Reading a two-helix minibinder against a DUF982 domain

The target is a DUF982 domain-containing protein from Alphaproteobacteria. The site considered here sets a mixed chemical problem. One target helix offers the arginines R66 and R67 beside the greasy residues I70 and V74. Around it lie loops carrying N7, S8, P15 and E16, and a tail, H77 to H81, rich in histidine. A binder must therefore cover oily patches while satisfying charged and polar groups close by. Every structure and every verdict on binding below was computed from predicted models; none was measured.

Target sequence: MKSKLWNSPIRIENPETGMVRTVKTVREAKTVLDRFWPDYHGSQHHLAEQVCDEALKGKSRPSEARRAFIAAAVEAHFHIH

The starting binder is a minibinder that meets this site with two helices, called helix 1 and helix 2 below. Each variant was built on the best design so far and compared with it.

Starting binder sequence: HSEEEEEEEGEEGELEDLLEDLGSAIEIAYAYIQQIIKLAKEGSEKAKRLIRRYRKYAIKNLRRIIKILEELQ

Co-folded model of the target and the binder:
């Protein structure tokens, strides 16, 4: 992955509202995980929060956070475009 | 024809974009397939509906992977 955050933005559709968000950075992903997630919080949601926090602290690569975020979004029934 | 095909495949900036798109499609397909496997073990009516939806999304991303790989040649 390049040194920039996410070169390929993730576009997710919220299953409850139908709203589409484009997520381009780990910080944006953390916000969506914290504020715009369905009430169900599965294991992939928990892992994504941890990996995003680590990436924001420089302890993991942004690409690892992206992968974890995708897994959490799929677990939460988001449609990824 | 043949010279144009080589030029289409040879540019570094376009190659980097294709490889990034390839990686993204792989990650998305993988996530949907993992969820299909989990849902298949549940057997519920909701799980069956989600499997049908996720199968479509996974196939869409697999087709993107194939298309990108063909363009690398």

1. The first replacement was Y57→W, on the binder's helix 2, where Y57 had rested against target H79. The predicted binding call for Y57→W was a gain, so W57 was carried forward. In the model, W57 reached P15 and F78 as well as H79, and binder R53 now lay against P15 and formed a salt bridge with target E16. A likely reason is that tryptophan's larger aromatic surface covered more of this loop region.

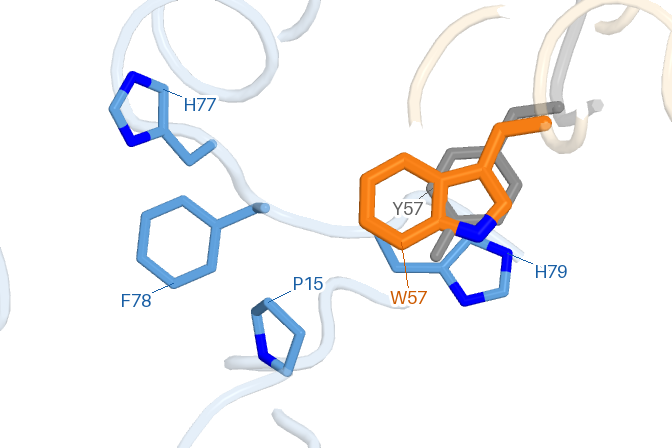
Close-up of Y57→W with target residues P15, H77, F78 and H79; the old side chain is gray, the new one orange and the target blue. In every panel, a dashed line is a polar contact in that particular model; the description keeps to bonds found in a majority of the models.

2. Next came I28→A, on helix 1, where I28 had been buried against target I70 and I80. In silico, I28→A was expected to lower affinity for the target, and I28 was kept. A28 only grazed I70, V74 and I80. Nearby binder residues E20 and D17 found new contacts around N7 and W6, but E27 lost its salt bridge with R66. Alanine was probably too small to fill the greasy space.

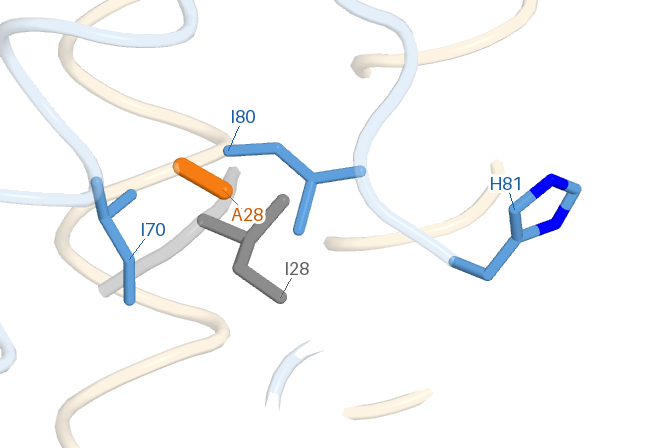
Close-up of I28→A with target residues I70, I80 and H81.

3. This variant paired E20→G with E27→V, both on helix 1. E20 had hydrogen-bonded to target N7 and lain against it; E27 had formed a salt bridge with R66 and covered part of R67. Swapping in the pair was predicted to leave a weaker binder, so neither replacement was kept. G20 held no steady contact, while V27 touched R67 and I70. The loss of charge pairing and of the N7 contact may both have mattered, but the pair cannot say which weighed more.

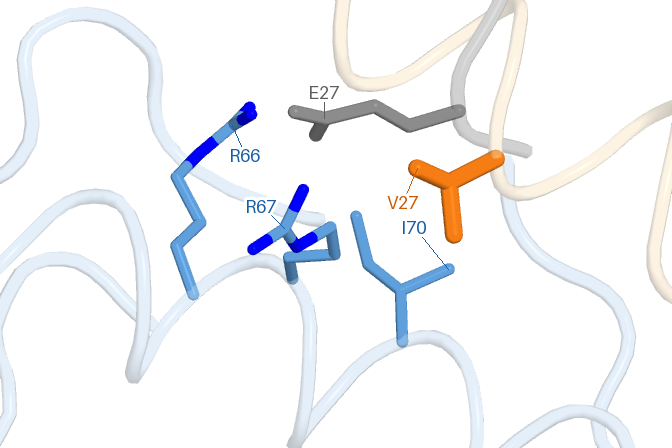
Close-up of E27→V with target residues R66, R67 and I70.

4. Position 28 was then given a small polar side chain, I28→S, in place of the isoleucine resting on I70 and I80. Against the target, the S28 variant was predicted to perform far worse than the best design so far, and I28 stayed. The model offered no trustworthy placement for S28. Serine is both smaller and more polar than isoleucine, a plausible mismatch for an oily patch.

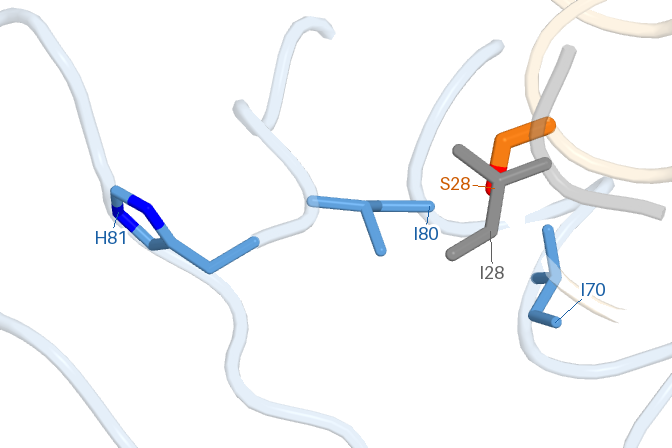
Close-up of I28→S with target residues I70, I80 and H81.

5. Two helix 1 replacements came together: E27→I and Y32→M. E27 had its salt bridge with R66 and its contact with R67; Y32 had lain against V74 and hydrogen-bonded to the backbone of F78 and I80. With both in place, predicted binding fell, and both were dropped. I27 met R67, I70 and A71, whereas M32 only brushed I80. Methionine cannot replace tyrosine's hydroxyl hydrogen bonds, which may have contributed, but the binder also sat differently, so the loss cannot be assigned to either residue.

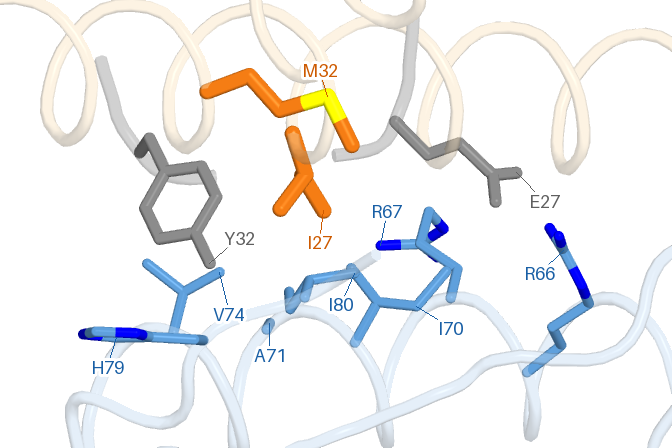
Close-up of E27→I and Y32→M with target residues R66, R67, I70, A71, V74, H79 and I80.

6. I28→L tested a side chain as greasy as the original and equal in atom count, again at the contact with I70 and I80. Binding to the target was examined for the L28 variant, and the predicted result was a large loss relative to the best design so far. I28 was retained. No reliable position emerged for L28. Since size and greasiness were nearly unchanged, the shape of the side chain is the likelier culprit.

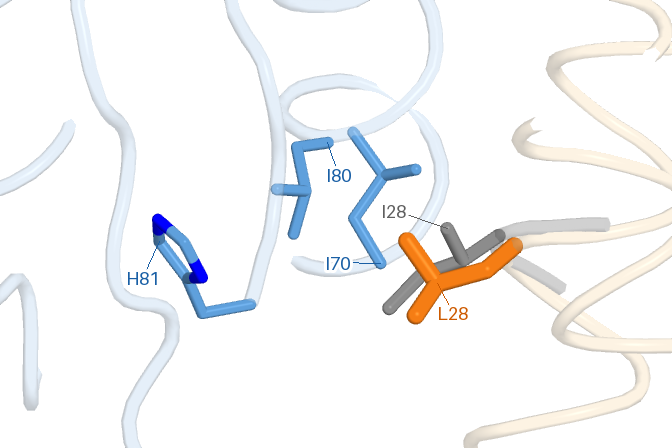
Close-up of I28→L with target residues I70, I80 and H81.

7. Here E20→P on helix 1 was joined by R64→D on helix 2. E20 had its hydrogen bond and contact with N7; R64 had merely skimmed target H81. The predicted binding call for the pair was a large loss, and neither was carried forward. Neither new residue could be placed with confidence. Proline tends to disrupt helices, which offers one possible reason, but R64→D reversed a charge at the same time and the two effects were not separated.

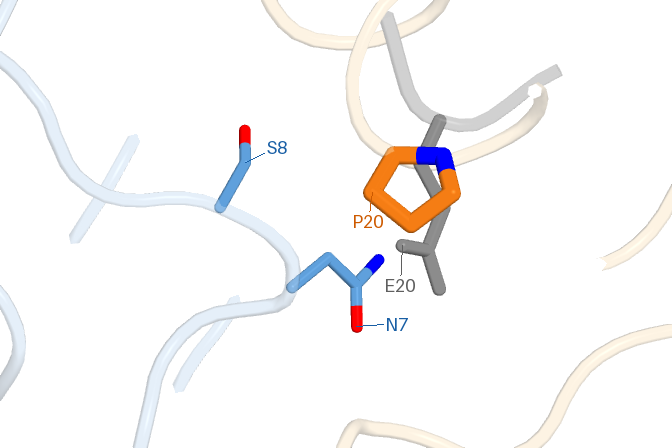
Close-up of E20→P with target residues N7 and S8.

8. Helix 1 next received E20→N and A31→I. E20 had hydrogen-bonded to N7 and lain against it, and A31 had touched V74. In silico, the pair was not expected to alter affinity for the target, so the best design so far stayed as it was. N20 kept the contact with N7 without the hydrogen bond, while I31 spread over I70, A71 and V74. The extra greasy contact brought no predicted advantage, and the contacts alone do not explain why.

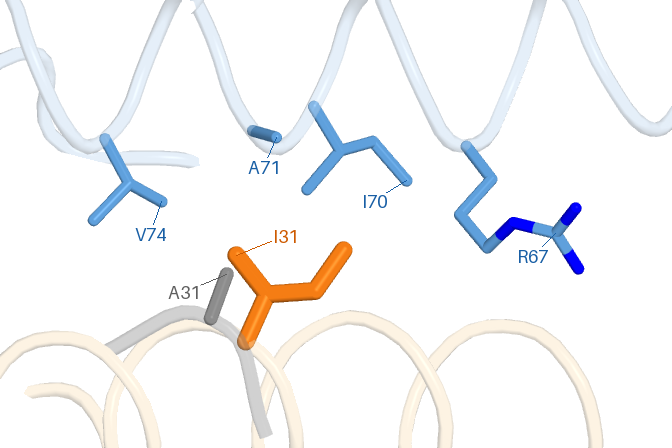
Close-up of A31→I with target residues R67, I70, A71 and V74.

9. D21→I replaced an acidic residue on helix 1 that had made only slight contact with target S8. Swapping in I21 was predicted to leave a much weaker binder, and D21 was kept. The model could not settle where I21 belonged. Isoleucine cannot offer the polar partner that serine would favor, though such a light original contact hardly accounts for so large a loss.

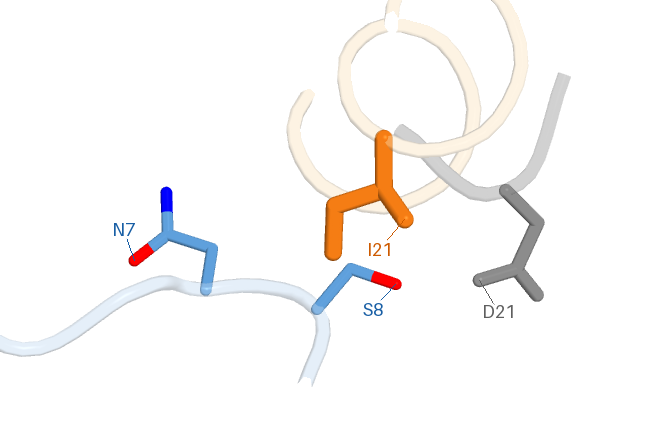
Close-up of D21→I, laid onto the earlier design's pose, with target residues N7 and S8.

10. Q35→M on helix 1 was combined with W57→Y on helix 2. Q35 had rested on V74, and W57 had covered P15, F78 and H79. Against the target, this variant was predicted to perform worse than the best design so far; Q35 and W57 remained. M35 touched V74 and E75, but Y57 kept only H79, and R53 lost its contacts with P15 and E16. The smaller aromatic surface at 57 probably contributed, in line with the first variant, while the share due to M35 is unknown.

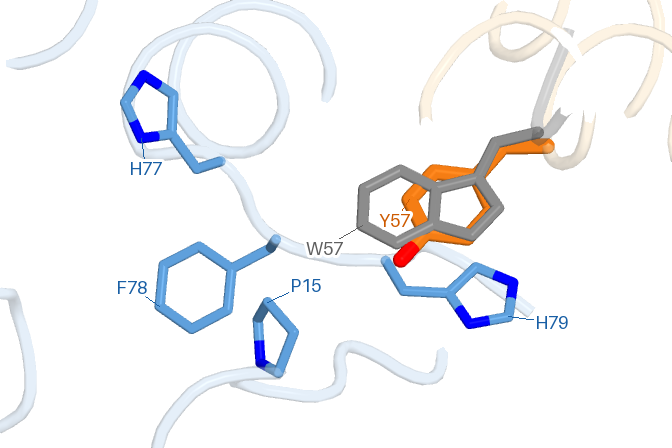
Close-up of W57→Y with target residues P15, H77, F78 and H79.

11. E20→N was now tried alone, at the residue that had hydrogen-bonded to target N7 and lain against it. With N20 in place, predicted binding rose, and the replacement was carried forward. N20 still rested on N7, though without the hydrogen bond, and binder Y54 gained contact with V74. A shorter, uncharged side chain may suit the neutral N7 better, but the lost hydrogen bond leaves the gain only partly explained.

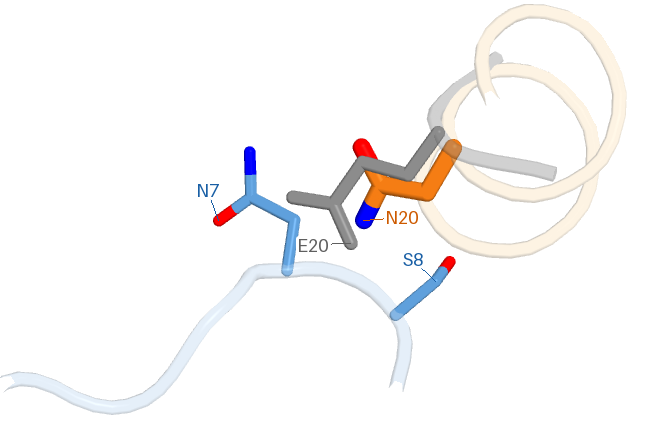
Close-up of E20→N with target residues N7 and S8.

12. The next pair was Q35→S on helix 1 and Y54→K on helix 2. Q35 had touched V74; Y54 had hydrogen-bonded to the backbone of V74 and lain against V74 and H77. Binding was examined for the pair, and the predicted result was a gain over the best design so far. Both were carried forward. S35 scarcely met V74, while K54 kept the backbone hydrogen bond, added one to H77 and still covered H77. The added polar contact is a possible reason, though the pair does not divide the credit.

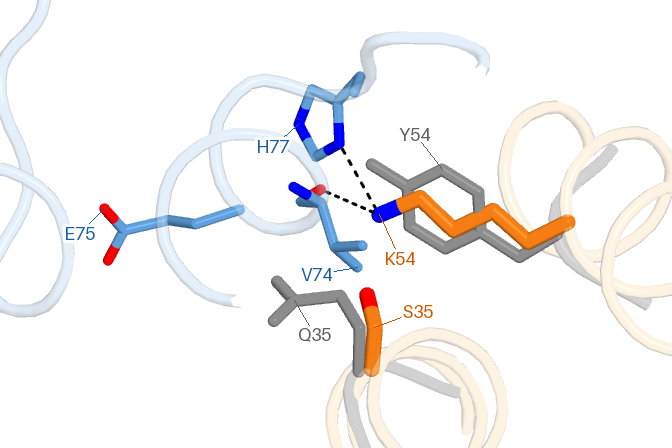
Close-up of Y54→K and Q35→S with target residues V74, E75 and H77.

13. K60→Q changed a helix 2 lysine that had only grazed target H81. The predicted binding call for K60→Q was no change, and K60 was kept. Q60 hydrogen-bonded to H79. That new polar contact was apparently too weak, or too costly elsewhere, to shift the result.

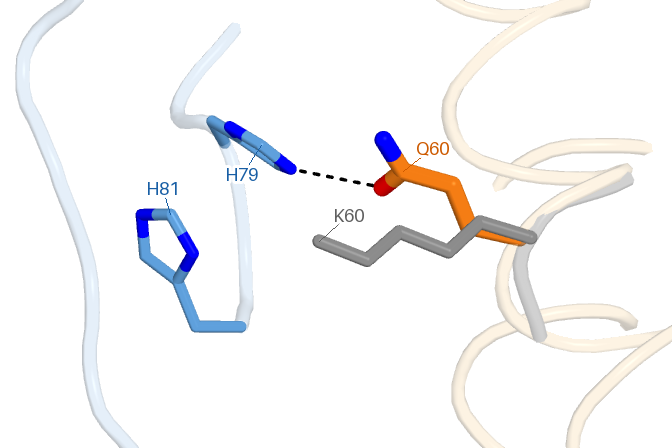
Close-up of K60→Q with target residues H79 and H81.

14. K54→Y restored the earlier aromatic residue by itself, leaving S35 in place. K54 had hydrogen-bonded to H77 and to the backbone of V74, and had lain against H77. In silico, K54→Y was expected to lower affinity, so K54 stayed. Y54 regained V74 and kept the backbone hydrogen bond, but lost the one to H77, and R53 lost its salt bridge with E16. This isolates a predicted preference for lysine over tyrosine here, plausibly through those polar contacts.

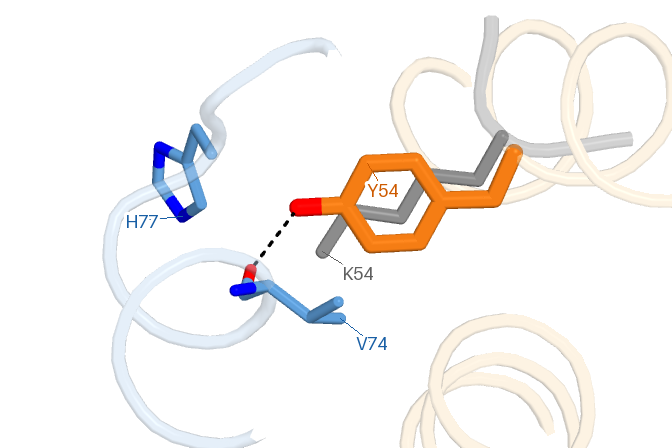
Close-up of K54→Y with target residues V74 and H77.

15. D21→Y returned to the helix 1 position beside target S8, where D21 made only a light contact. Swapping in Y21 was predicted to leave an equally good binder, and D21 was retained. Y21 met S8 just as lightly. Tyrosine, unlike isoleucine, carries a polar hydroxyl, which may be why it was tolerated.

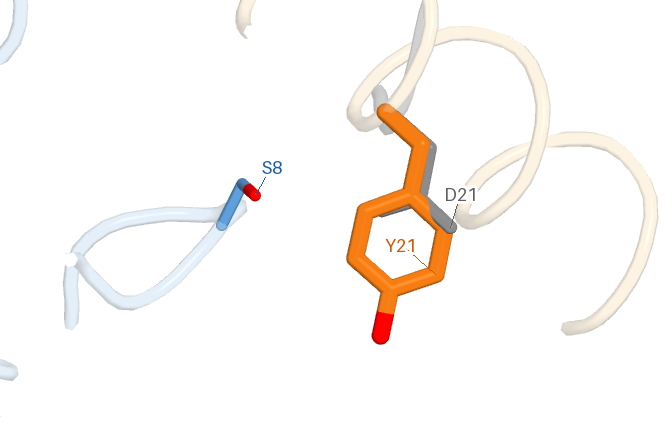
Close-up of D21→Y with target residue S8.

16. L50→D put a charge on helix 2 where leucine had rested against target H77. Against the target, the D50 variant was predicted to perform far worse than the best design so far, and L50 was kept. D50 hardly reached H77. W57 gained I80 and H81, but K54 lost its contacts with H77 and R53 its salt bridge with E16. A short, charged side chain probably could not replace leucine's greasy contact.

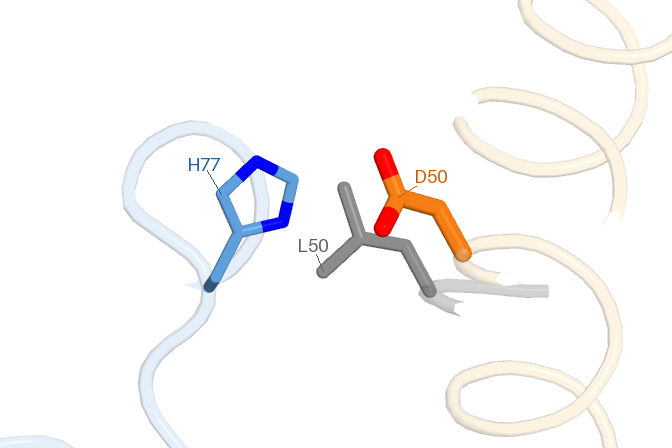
Close-up of L50→D with target residue H77.

17. E27→L removed the helix 1 acid that had formed salt bridges with target R66 and R67. With L27 in place, predicted binding stayed level, and E27 remained. L27 lay against R67 and I70 instead. Greasy contact may have compensated for the lost charge pairing.

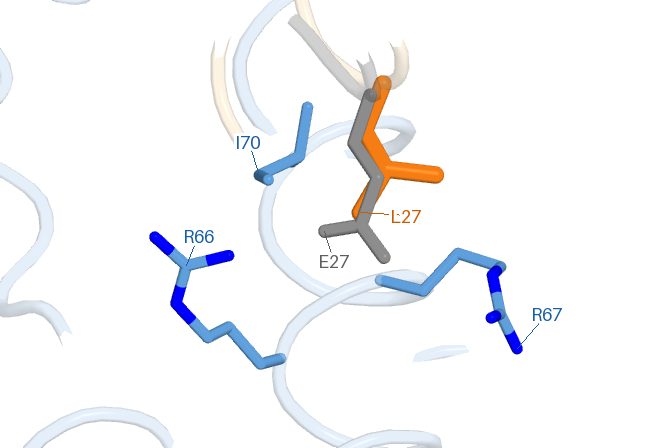
Close-up of E27→L with target residues R66, R67 and I70.

18. Two neighbors on helix 2 changed together, K60→E and N61→Q. K60 had grazed H81, and N61 had done the same to I80. Binding was examined for the pair, and the predicted result was a gain over the best design so far, so both were carried forward. E60 hydrogen-bonded to H79 and Q61 to the backbone of I80; D21 and W57 also gained hydrogen bonds, to S8 and H79. Better polar pairing with the tail is the likely reason, but the two replacements were not separated.

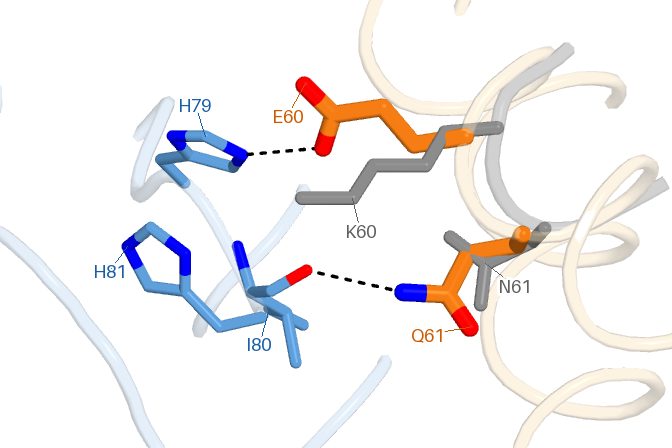
Close-up of N61→Q and K60→E with target residues H79, I80 and H81.

19. A31→M enlarged the small helix 1 residue that had rested on target V74. The predicted binding call for A31→M was no change, and A31 stayed. M31 touched R67, I70 and A71 rather than V74, and E27 gained contact with R67 and I70. The new contacts may simply have offset the one lost.

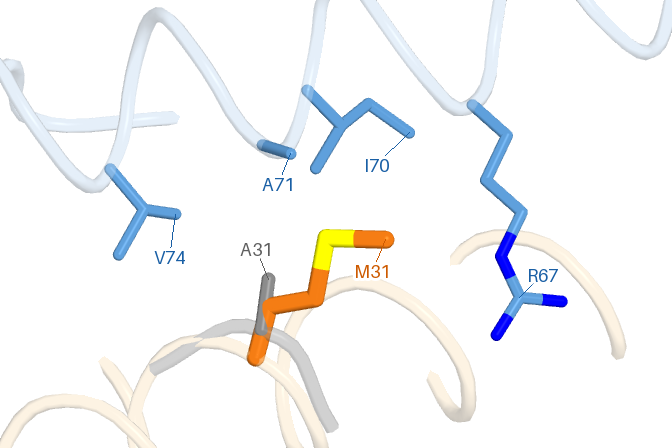
Close-up of A31→M with target residues R67, I70, A71 and V74.

The overall best was therefore the design carrying N20, S35, K54, W57, E60 and Q61. It was predicted to bind far better than the starting binder, with a confidently modelled interface.

Final binder sequence: HSEEEEEEEGEEGELEDLLNDLGSAIEIAYAYIQSIIKLAKEGSEKAKRLIRRKRKWAIEQLRRIIKILEELQ

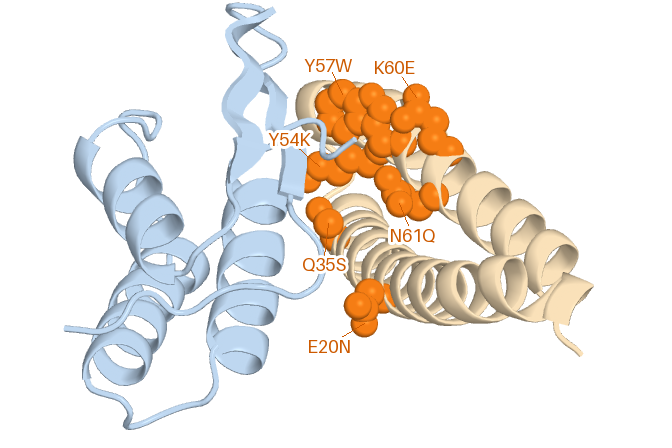
The whole final complex, with the target in pale blue, the binder in pale orange and the side chains that differ from the start as orange spheres.

What this target wants from a binder

On helix 1, the predictions favor isoleucine at 28, against target I70 and I80; alanine, serine and leucine all lost ground there, so greasiness alone is not enough. At 20, asparagine beside N7 is favored over glutamate, while glycine and proline fared badly only in company with other changes. At 21, aspartate or tyrosine is acceptable near S8, but isoleucine is not. Glutamate at 27 can pair with R66 and R67, yet leucine did equally well, so the charge is useful rather than proven essential. Alanine at 31 is sufficient: methionine brought no gain alone, nor did isoleucine alongside N20. Tyrosine at 32 is worth keeping for its contacts with V74 and the tail, although its one replacement was tested only in a pair.

On helix 2, the predictions favor a broad aromatic residue at 57, with tryptophan ahead of tyrosine, over P15, F78 and H79. They favor leucine at 50 against H77, where an acid should be avoided, and lysine rather than tyrosine at 54, where it can hydrogen-bond to H77 and the backbone of V74. Glutamate at 60 and glutamine at 61 are favored as a pair for the tail; glutamine at 60 alone changed nothing. Serine at 35 is compatible with the best design, but its own effect remains unknown. Overall, the predictions favor well-shaped greasy contacts at the center, polar partners toward the loops and tail, and caution about adding bulk merely to touch more of the target.